# Fitting a nanobody to the helices of a gamma-glutamylcyclotransferase

How does a binder cover an oily patch that has charges at its edges? This site on a Planctomycetota gamma-glutamylcyclotransferase presents leucines and an isoleucine, largely on helices, flanked by arginines and glutamates. Covering hydrocarbon is generally favorable, but stripping water from a charge is costly unless a partner replaces it.

Target sequence: MKPLLAVYGLLRRGERLSGILRESRLLETTTLPGFDLYDLGDYPAAVPGTGGITVEVYELPGDSLLALLDEAEGVHEVPPLYRRERVGEWHLYLYARPLVGSPRIPSGDWLA

Starting nanobody: EVQLVESGGGLVQAGGSLRLSCVASGIMTDDDLMAWYRQPPGNERDWVATILRSATAEADSVKGRFTVSRDNAKNTLYLQMNSLEPEDTATYYCWDNDNDIWGQGTLVTVSS

Computed backbone of the complex, before any changes:
């Protein structure tokens, strides 16, 4: 079964890291409830919350791409920049550092 | 303007090895997302392998046989191809995500 990834920031279509997903298939764009989105300037941070975030859901060609994605999202930094979690059948990168003074994005949509 | 030039292709017997090179005209860093693709005769271009910093991903068809690497001091991306099979016959291209550019390709022919 090919992995599914929901993305909300720099991996979205047209954003700086979207090239990692060049061989992945975009399945849908939708709102994922249960998360709030914050503006860190150069990229966004999603954390658990009461709102919703706009995500693009991709079918990845295989599990090997997850290693590249983890590298791009700083999963192995100390402390991690993001952590990869499961929400249902979707992988999702959640911000793993403190949100100090960062403004909330009320729309939940990084591109809006 | 960045340009990419592939080399190292040629005729090789099944079971043999080749190393492809892709020289970039611009400065290459660990933060550059780069990849190898291949186009078999009469077919669409297929993804082969991708590198970002120390992380790599490979298509299932080449995993364990092909290794992507780079030498930033030489502005060069490599593809080490071992245990070559006739099905590996293709024109091989390198791709640079940040500039969305391709090289001209280098032909690899694997004879049985």
């Amino acid at each position: 079964m090919k992995p599914l990834l929901a993305v909300y920031g720099l991996l979205r279509r047209g954003e700086r890291l979207s090239g990692i997903l060049r061989e992945s298939r975009l399945l849908e764009t939708t709102t994922l409830p249960g998360f709030d989105l914050y503006d860190l300037g150069d990229y966004p941070a999603a954390v658990p919350g009461t709102g919703g975030i706009t995500v693009e859901v991709y079918e990845l060609p295989g599990d090997s791409l997850l290693a590249l994605l983890d590298e791009a999202e700083g999963v192995h930094e100390v402390p991690p920049l993001y952590r990869r979690e499961r929400v249902g059948e979707w992988h999702l990168y959640l911000y793993a550092r403190p949100l100090v003074g960062s403004p909330r994005i009320p729309s939940g949509d990084w591109l809006a | 303007e960045v340009q990419l030039v592939e080399s190292g292709g040629g005729l090789v017997q099944a079971g043999g090895s080749l190393r492809l090179s892709c020289v970039a005209s611009g400065i290459m860093t660990d933060d550059d997302l780069m990849a190898w693709y291949r186009q078999p005769p009469g077919n669409e271009r297929d993804w082969v392998a991708t590198i970002l910093r120390s992380a790599t991903a490979e298509a299932d068809s080449v995993k364990g046989r092909f290794t992507v690497s780079r030498d930033n001091a030489k502005n060069t991306l490599y593809l080490q191809m071992n245990s070559l099979e006739p099905e590996d016959t293709a024109t091989y291209y390198c791709w640079d995500n940040d500039n969305d550019i391709w090289g001209q390709g280098t032909l690899v022919t694997v004879s049985s």

Residues are numbered sequentially along each chain, not by an antibody scheme. All structures and binding outcomes here are a model's predictions, not measurements. Each variant mutates the baseline, the best nanobody so far.

## CDR1 and CDR2 along the helices

The first variant combines Leu33Tyr, Ile51Val and Ala55Asp. In the starting design, Leu33 rests on the target's Ile20, Ile51 grazes its Leu68, and Ala55 lies against its Leu68 and Glu71. Computed binding drops sharply, leaving no reliable pose. An aspartate beside Glu71 could be repelled, but the three effects cannot be separated.

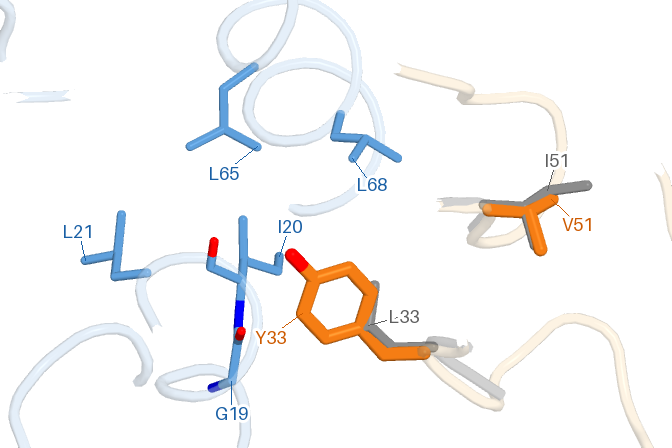
Leu33Tyr and Ile51Val overlaid on the baseline pose near target Ile20 and Leu68, with old side chains gray, new ones orange and target residues blue. Dashes in these pictures mark polar contacts in a single prediction; the text goes by what most predictions agree on, which may be fewer bonds.

Next come Leu52Tyr, Arg53Leu and Ala57Tyr. Leu52 touches the target's Ala72, Arg53 forms a salt bridge and a backbone hydrogen bond with its Glu71, and Ala57 meets its Leu65 and Leu68. The variant ranks about level, so the baseline stays. Both tyrosines reach more target residues, while the salt bridge disappears; gains and losses may cancel.

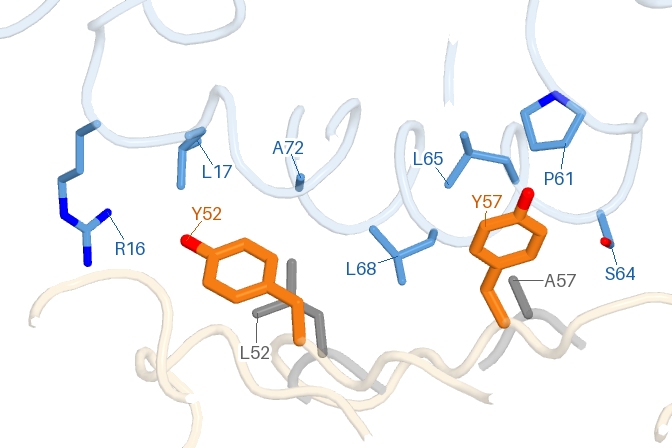
Leu52Tyr and Ala57Tyr with target Leu17, Pro61, Ser64, Leu65, Leu68 and Ala72.

Arg53His changes only that partner of the target's Glu71. Computed binding holds steady, and the mutation is set aside. Histidine hydrogen-bonds to Glu71, suggesting that this salt bridge is replaceable.

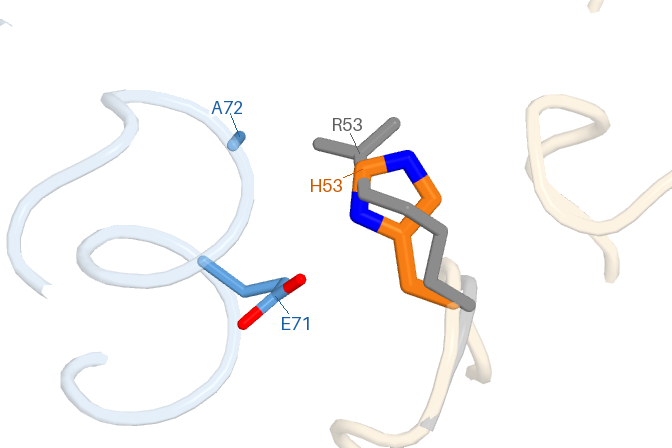
Arg53His beside target Glu71 and Ala72.

Leu33Tyr, Ala55Pro and Ala57Asp together alter the residues touching the target's Ile20, Leu65, Leu68 and Glu71. The modelled interaction gets much weaker, with no dependable pose. A charge against leucines or a proline constraining the loop might contribute, as might the tyrosine.

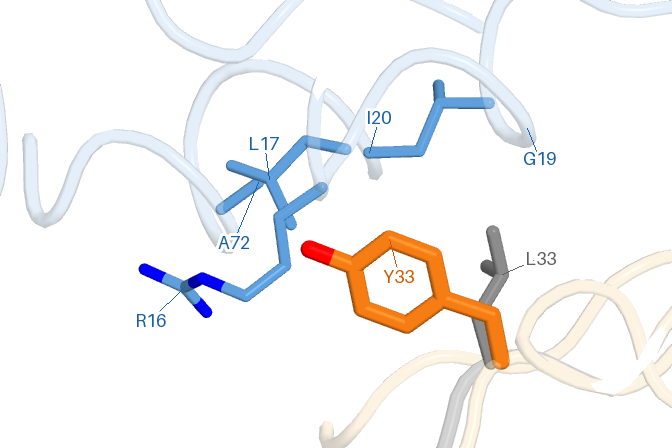
Leu33Tyr overlaid on the baseline pose near target Gly19 and Ile20.

Glu58Asp shortens a residue whose backbone hydrogen-bonds to the target's Ser64. This variant is predicted to bind more tightly and becomes the baseline. The bond persists, while the nanobody's Trp47 gains contact with target Pro61, and its Leu52 with target Leu68. Perhaps the shorter side chain lets the surfaces settle closer.

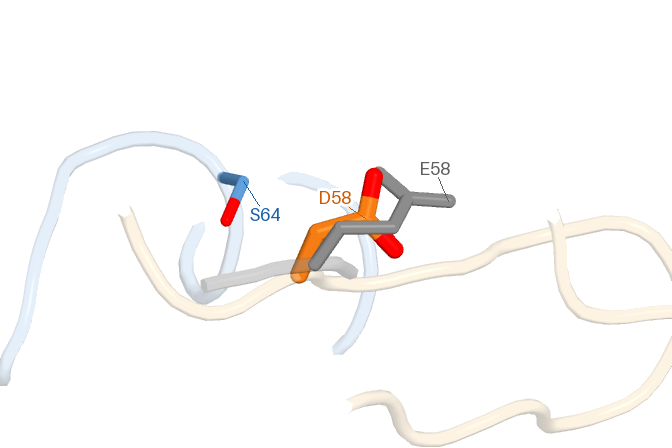
Glu58Asp beside target Ser64.

Leu33Pro, Thr50Arg and Leu52Asp replace residues that cover the target's Gly19, Ile20, Leu68 and Ala72. The result ranks far worse and has no trustworthy pose. Burying two charges on a nonpolar surface is a plausible cause, though the proline may also matter.

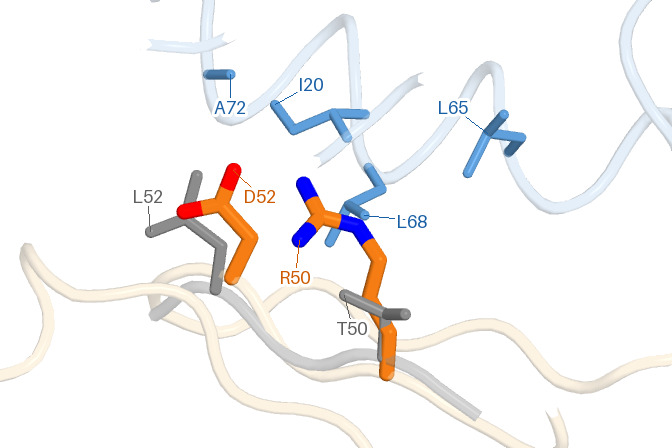
Thr50Arg and Leu52Asp overlaid on the baseline pose near target Ile20, Leu68 and Ala72.

Ala57Val enlarges a side chain now touching the target's Ser64, Leu65 and Leu68. Computed binding falls steeply, and the model finds no convincing pose. Size alone is a poor explanation, since an earlier combination tolerated tyrosine here. Valine's branching close to the backbone may be the difficulty.

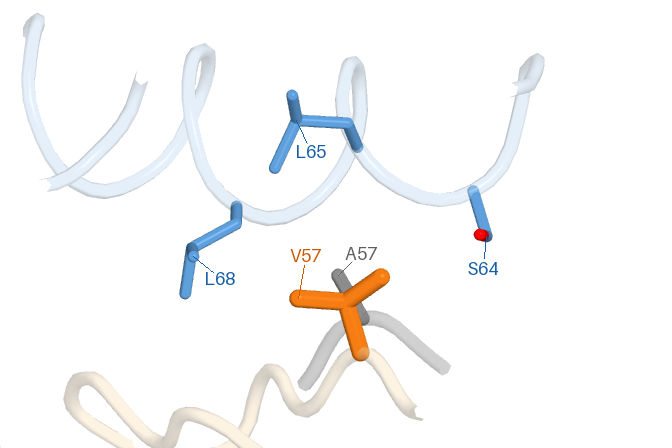
Ala57Val beside target Ser64, Leu65 and Leu68.

Leu33Tyr is now tested alone, where leucine sits against the target's Gly19 and Ile20. It is predicted to bind far more weakly, without a credible pose. The ring may not fit against this helix, which could be enough to explain both earlier combinations containing it.

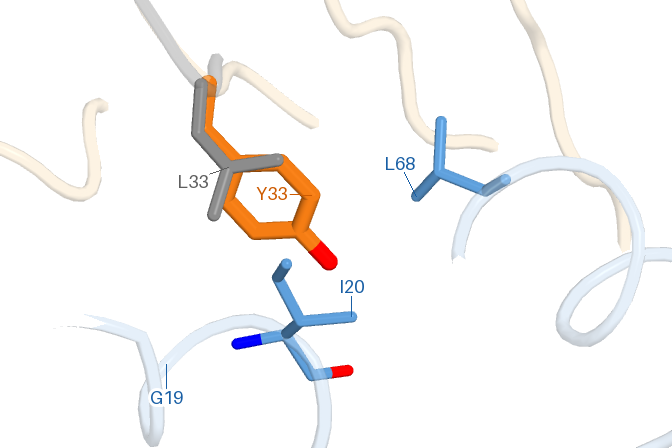
Leu33Tyr near target Gly19, Ile20 and Leu68.

## CDR3 and CDR2 around Arg16 and Leu17

Asn97Gly removes a CDR3 side chain that only brushes the target's Arg16 and Gly19. The ranking hardly moves, and the baseline stands. Glycine makes no lasting contact, and a new salt bridge from the nanobody's Asp100 to target Arg22 brings no net gain.

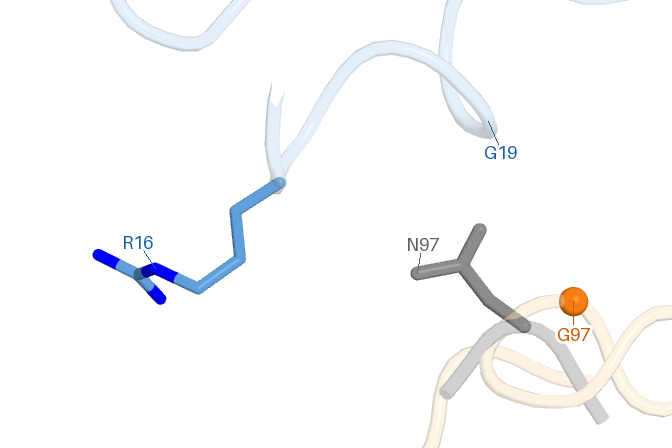
Asn97Gly near target Arg16 and Gly19.

Leu52Tyr returns by itself, replacing a leucine that touches the target's Leu68 and Ala72. Computed binding goes up, and the tyrosine is carried forward. It keeps both contacts and reaches target Leu17, probably covering more nonpolar surface. The gain comes even though the nanobody's Arg53 loses its salt bridge and hydrogen bond to target Glu71.

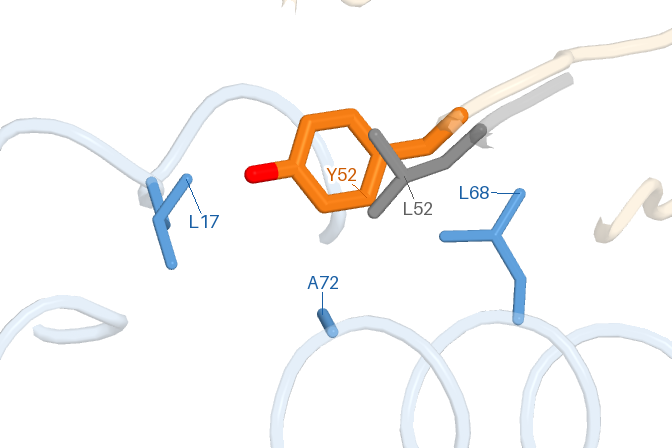
Leu52Tyr among target Leu17, Leu68 and Ala72.

Asn97Ser revisits the light contact with the target's Arg16 and Gly19. The modelled interaction is essentially unchanged, so asparagine stays. Serine just skims Gly19, and this position appears to contribute little.

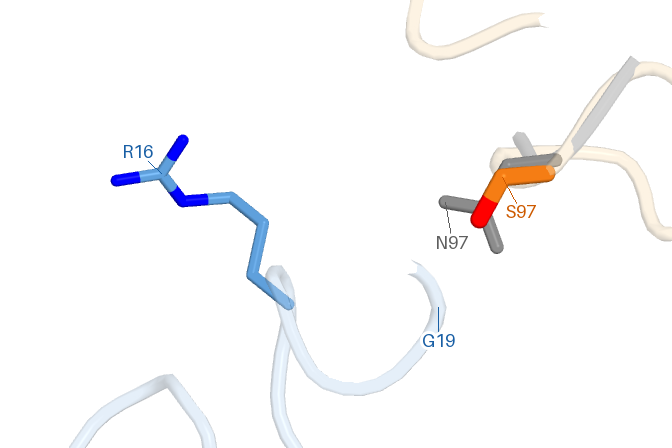
Asn97Ser near target Arg16 and Gly19.

## CDR2 from Ser64 to Ala72

Ala57His puts a polar ring where alanine meets the target's Ser64, Leu65 and Leu68. It ranks far worse. Histidine hydrogen-bonds to Ser64 but gives up Leu68, while the nanobody's Asp58 loses its bond to Ser64 and its Trp47 leaves target Pro61. The new bond seems to come at the expense of the surrounding fit.

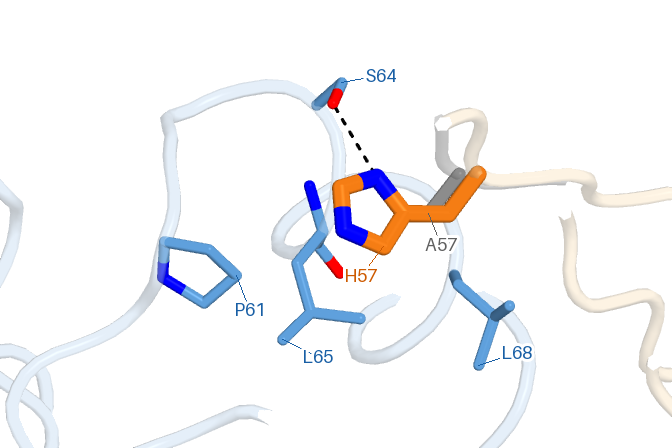
Ala57His with target Pro61, Ser64, Leu65 and Leu68.

Another variant joins Ile51Leu, Tyr52Ile and Ala57Glu. Ile51 lightly touches the target's Leu68, Tyr52 spans its Leu17, Leu68 and Ala72, and Ala57 sits by its Ser64, Leu65 and Leu68. Computed binding plunges, and the pose is uncertain. Losing the ring and placing a charge against leucines are both suspects.

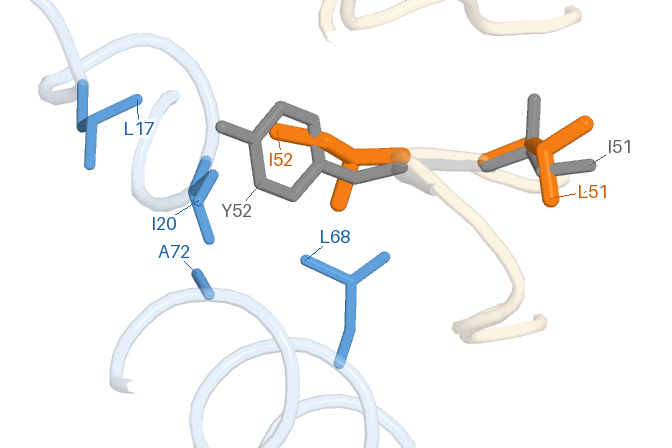
Tyr52Ile and Ile51Leu overlaid on the baseline pose near target Leu17, Ile20, Leu68 and Ala72.

Leu33Met, Tyr52Asp and Thr56Ala change the contact with the target's Gly19 and Ile20, that same tyrosine, and a threonine grazing target Ser64 and Leu68. The modelled interaction weakens greatly, and no clear pose emerges. Aspartate is probably ill suited to the tyrosine's oily surroundings, although it is not tested alone.

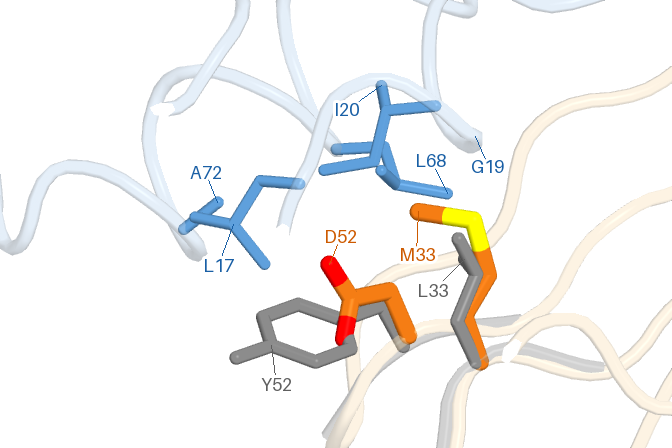
Tyr52Asp and Leu33Met overlaid on the baseline pose near target Leu17, Gly19, Ile20 and Ala72.

Arg53Gln, Ser54Gly and Asp58Tyr come next. Arg53 leans on the target's Glu71, Ser54 scarcely reaches it, and Asp58 bonds to target Ser64. Predicted binding is about the same, and none is kept. Contact with Glu71 fades, but Tyr58 preserves the Ser64 bond, which needs only the backbone.

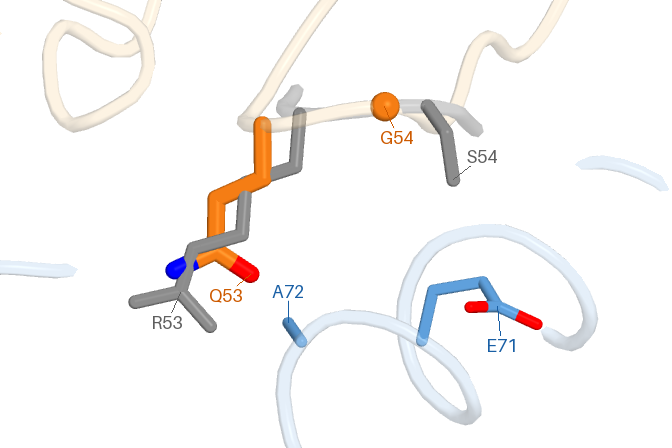
Arg53Gln and Ser54Gly near target Glu71 and Ala72.

Ala55Thr adds a branched, polar side chain where alanine faces the target's Leu68 and Glu71. Computed binding goes down a long way. Threonine adds contact with target Ala67, but the nanobody's Tyr37 loses a hydrogen bond to target Arg22. The extra bulk may shift the whole binder.

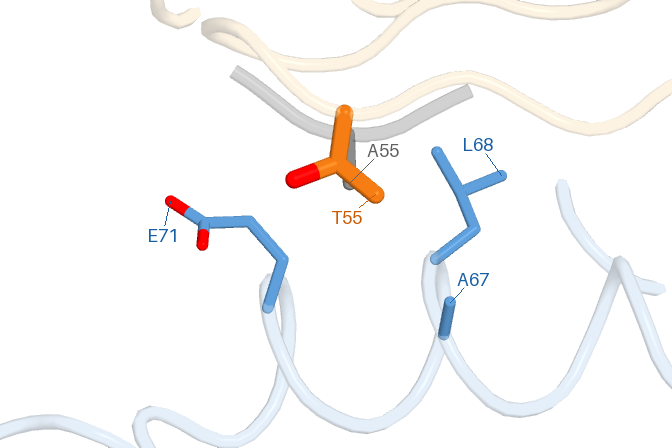
Ala55Thr against target Ala67, Leu68 and Glu71.

Ser54Arg, Ala55Gly and Thr56Val rework that stretch, where Ser54 brushes the target's Glu71, Ala55 rests on its Leu68 and Glu71, and Thr56 skims its Ser64 and Leu68. The modelled interaction gets stronger, and all three are adopted. Arg54 forms a salt bridge with Glu71, Gly55 and Val56 touch only lightly, and the nanobody's Tyr52 reaches target Ile20. Glycine may give the loop room to settle, but no single mutation can be credited.

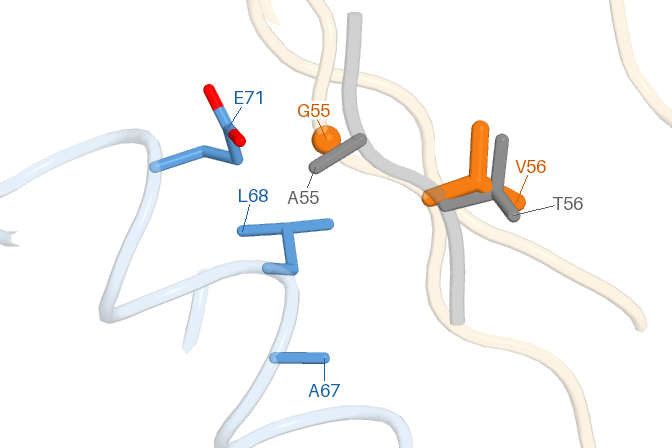
Ala55Gly and Thr56Val near target Ala67, Leu68 and Glu71.

## The whole interface

That last variant is the best overall, carrying Leu52Tyr, Ser54Arg, Ala55Gly, Thr56Val and Glu58Asp. It ranks far better than the start, with a confidently predicted interface.

Final nanobody: EVQLVESGGGLVQAGGSLRLSCVASGIMTDDDLMAWYRQPPGNERDWVATIYRRGVADADSVKGRFTVSRDNAKNTLYLQMNSLEPEDTATYYCWDNDNDIWGQGTLVTVSS

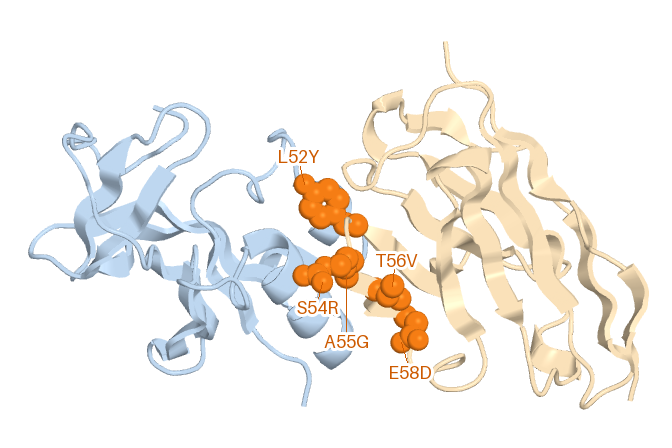
The final complex, with the target pale blue, the nanobody pale orange and the mutated side chains as orange spheres.

The predictions favor close, uncharged coverage of the target's nonpolar patch. On the binder, that means leucine at 33 against Gly19 and Ile20, tyrosine at 52 across Leu17, Ile20 and Ala72, threonine retained at 50 on Leu68, and alanine at 57 against Ser64, Leu65 and Leu68.

At the edges, they favor aspartate over glutamate at binder position 58, whose backbone bonds to target Ser64, and the combination of Arg54, Gly55 and Val56 near target Glu71. The binder's Tyr37, Trp47, Trp95 and Trp102, never mutated here, contact the target's Arg22, Glu23 and Pro61. Binder positions 53 and 97 appear tolerant.

The predictions argue against tyrosine at binder position 33, threonine at 55, and valine or histidine at 57. Charges facing the target's leucines also look best avoided, though that evidence comes only from combined mutations.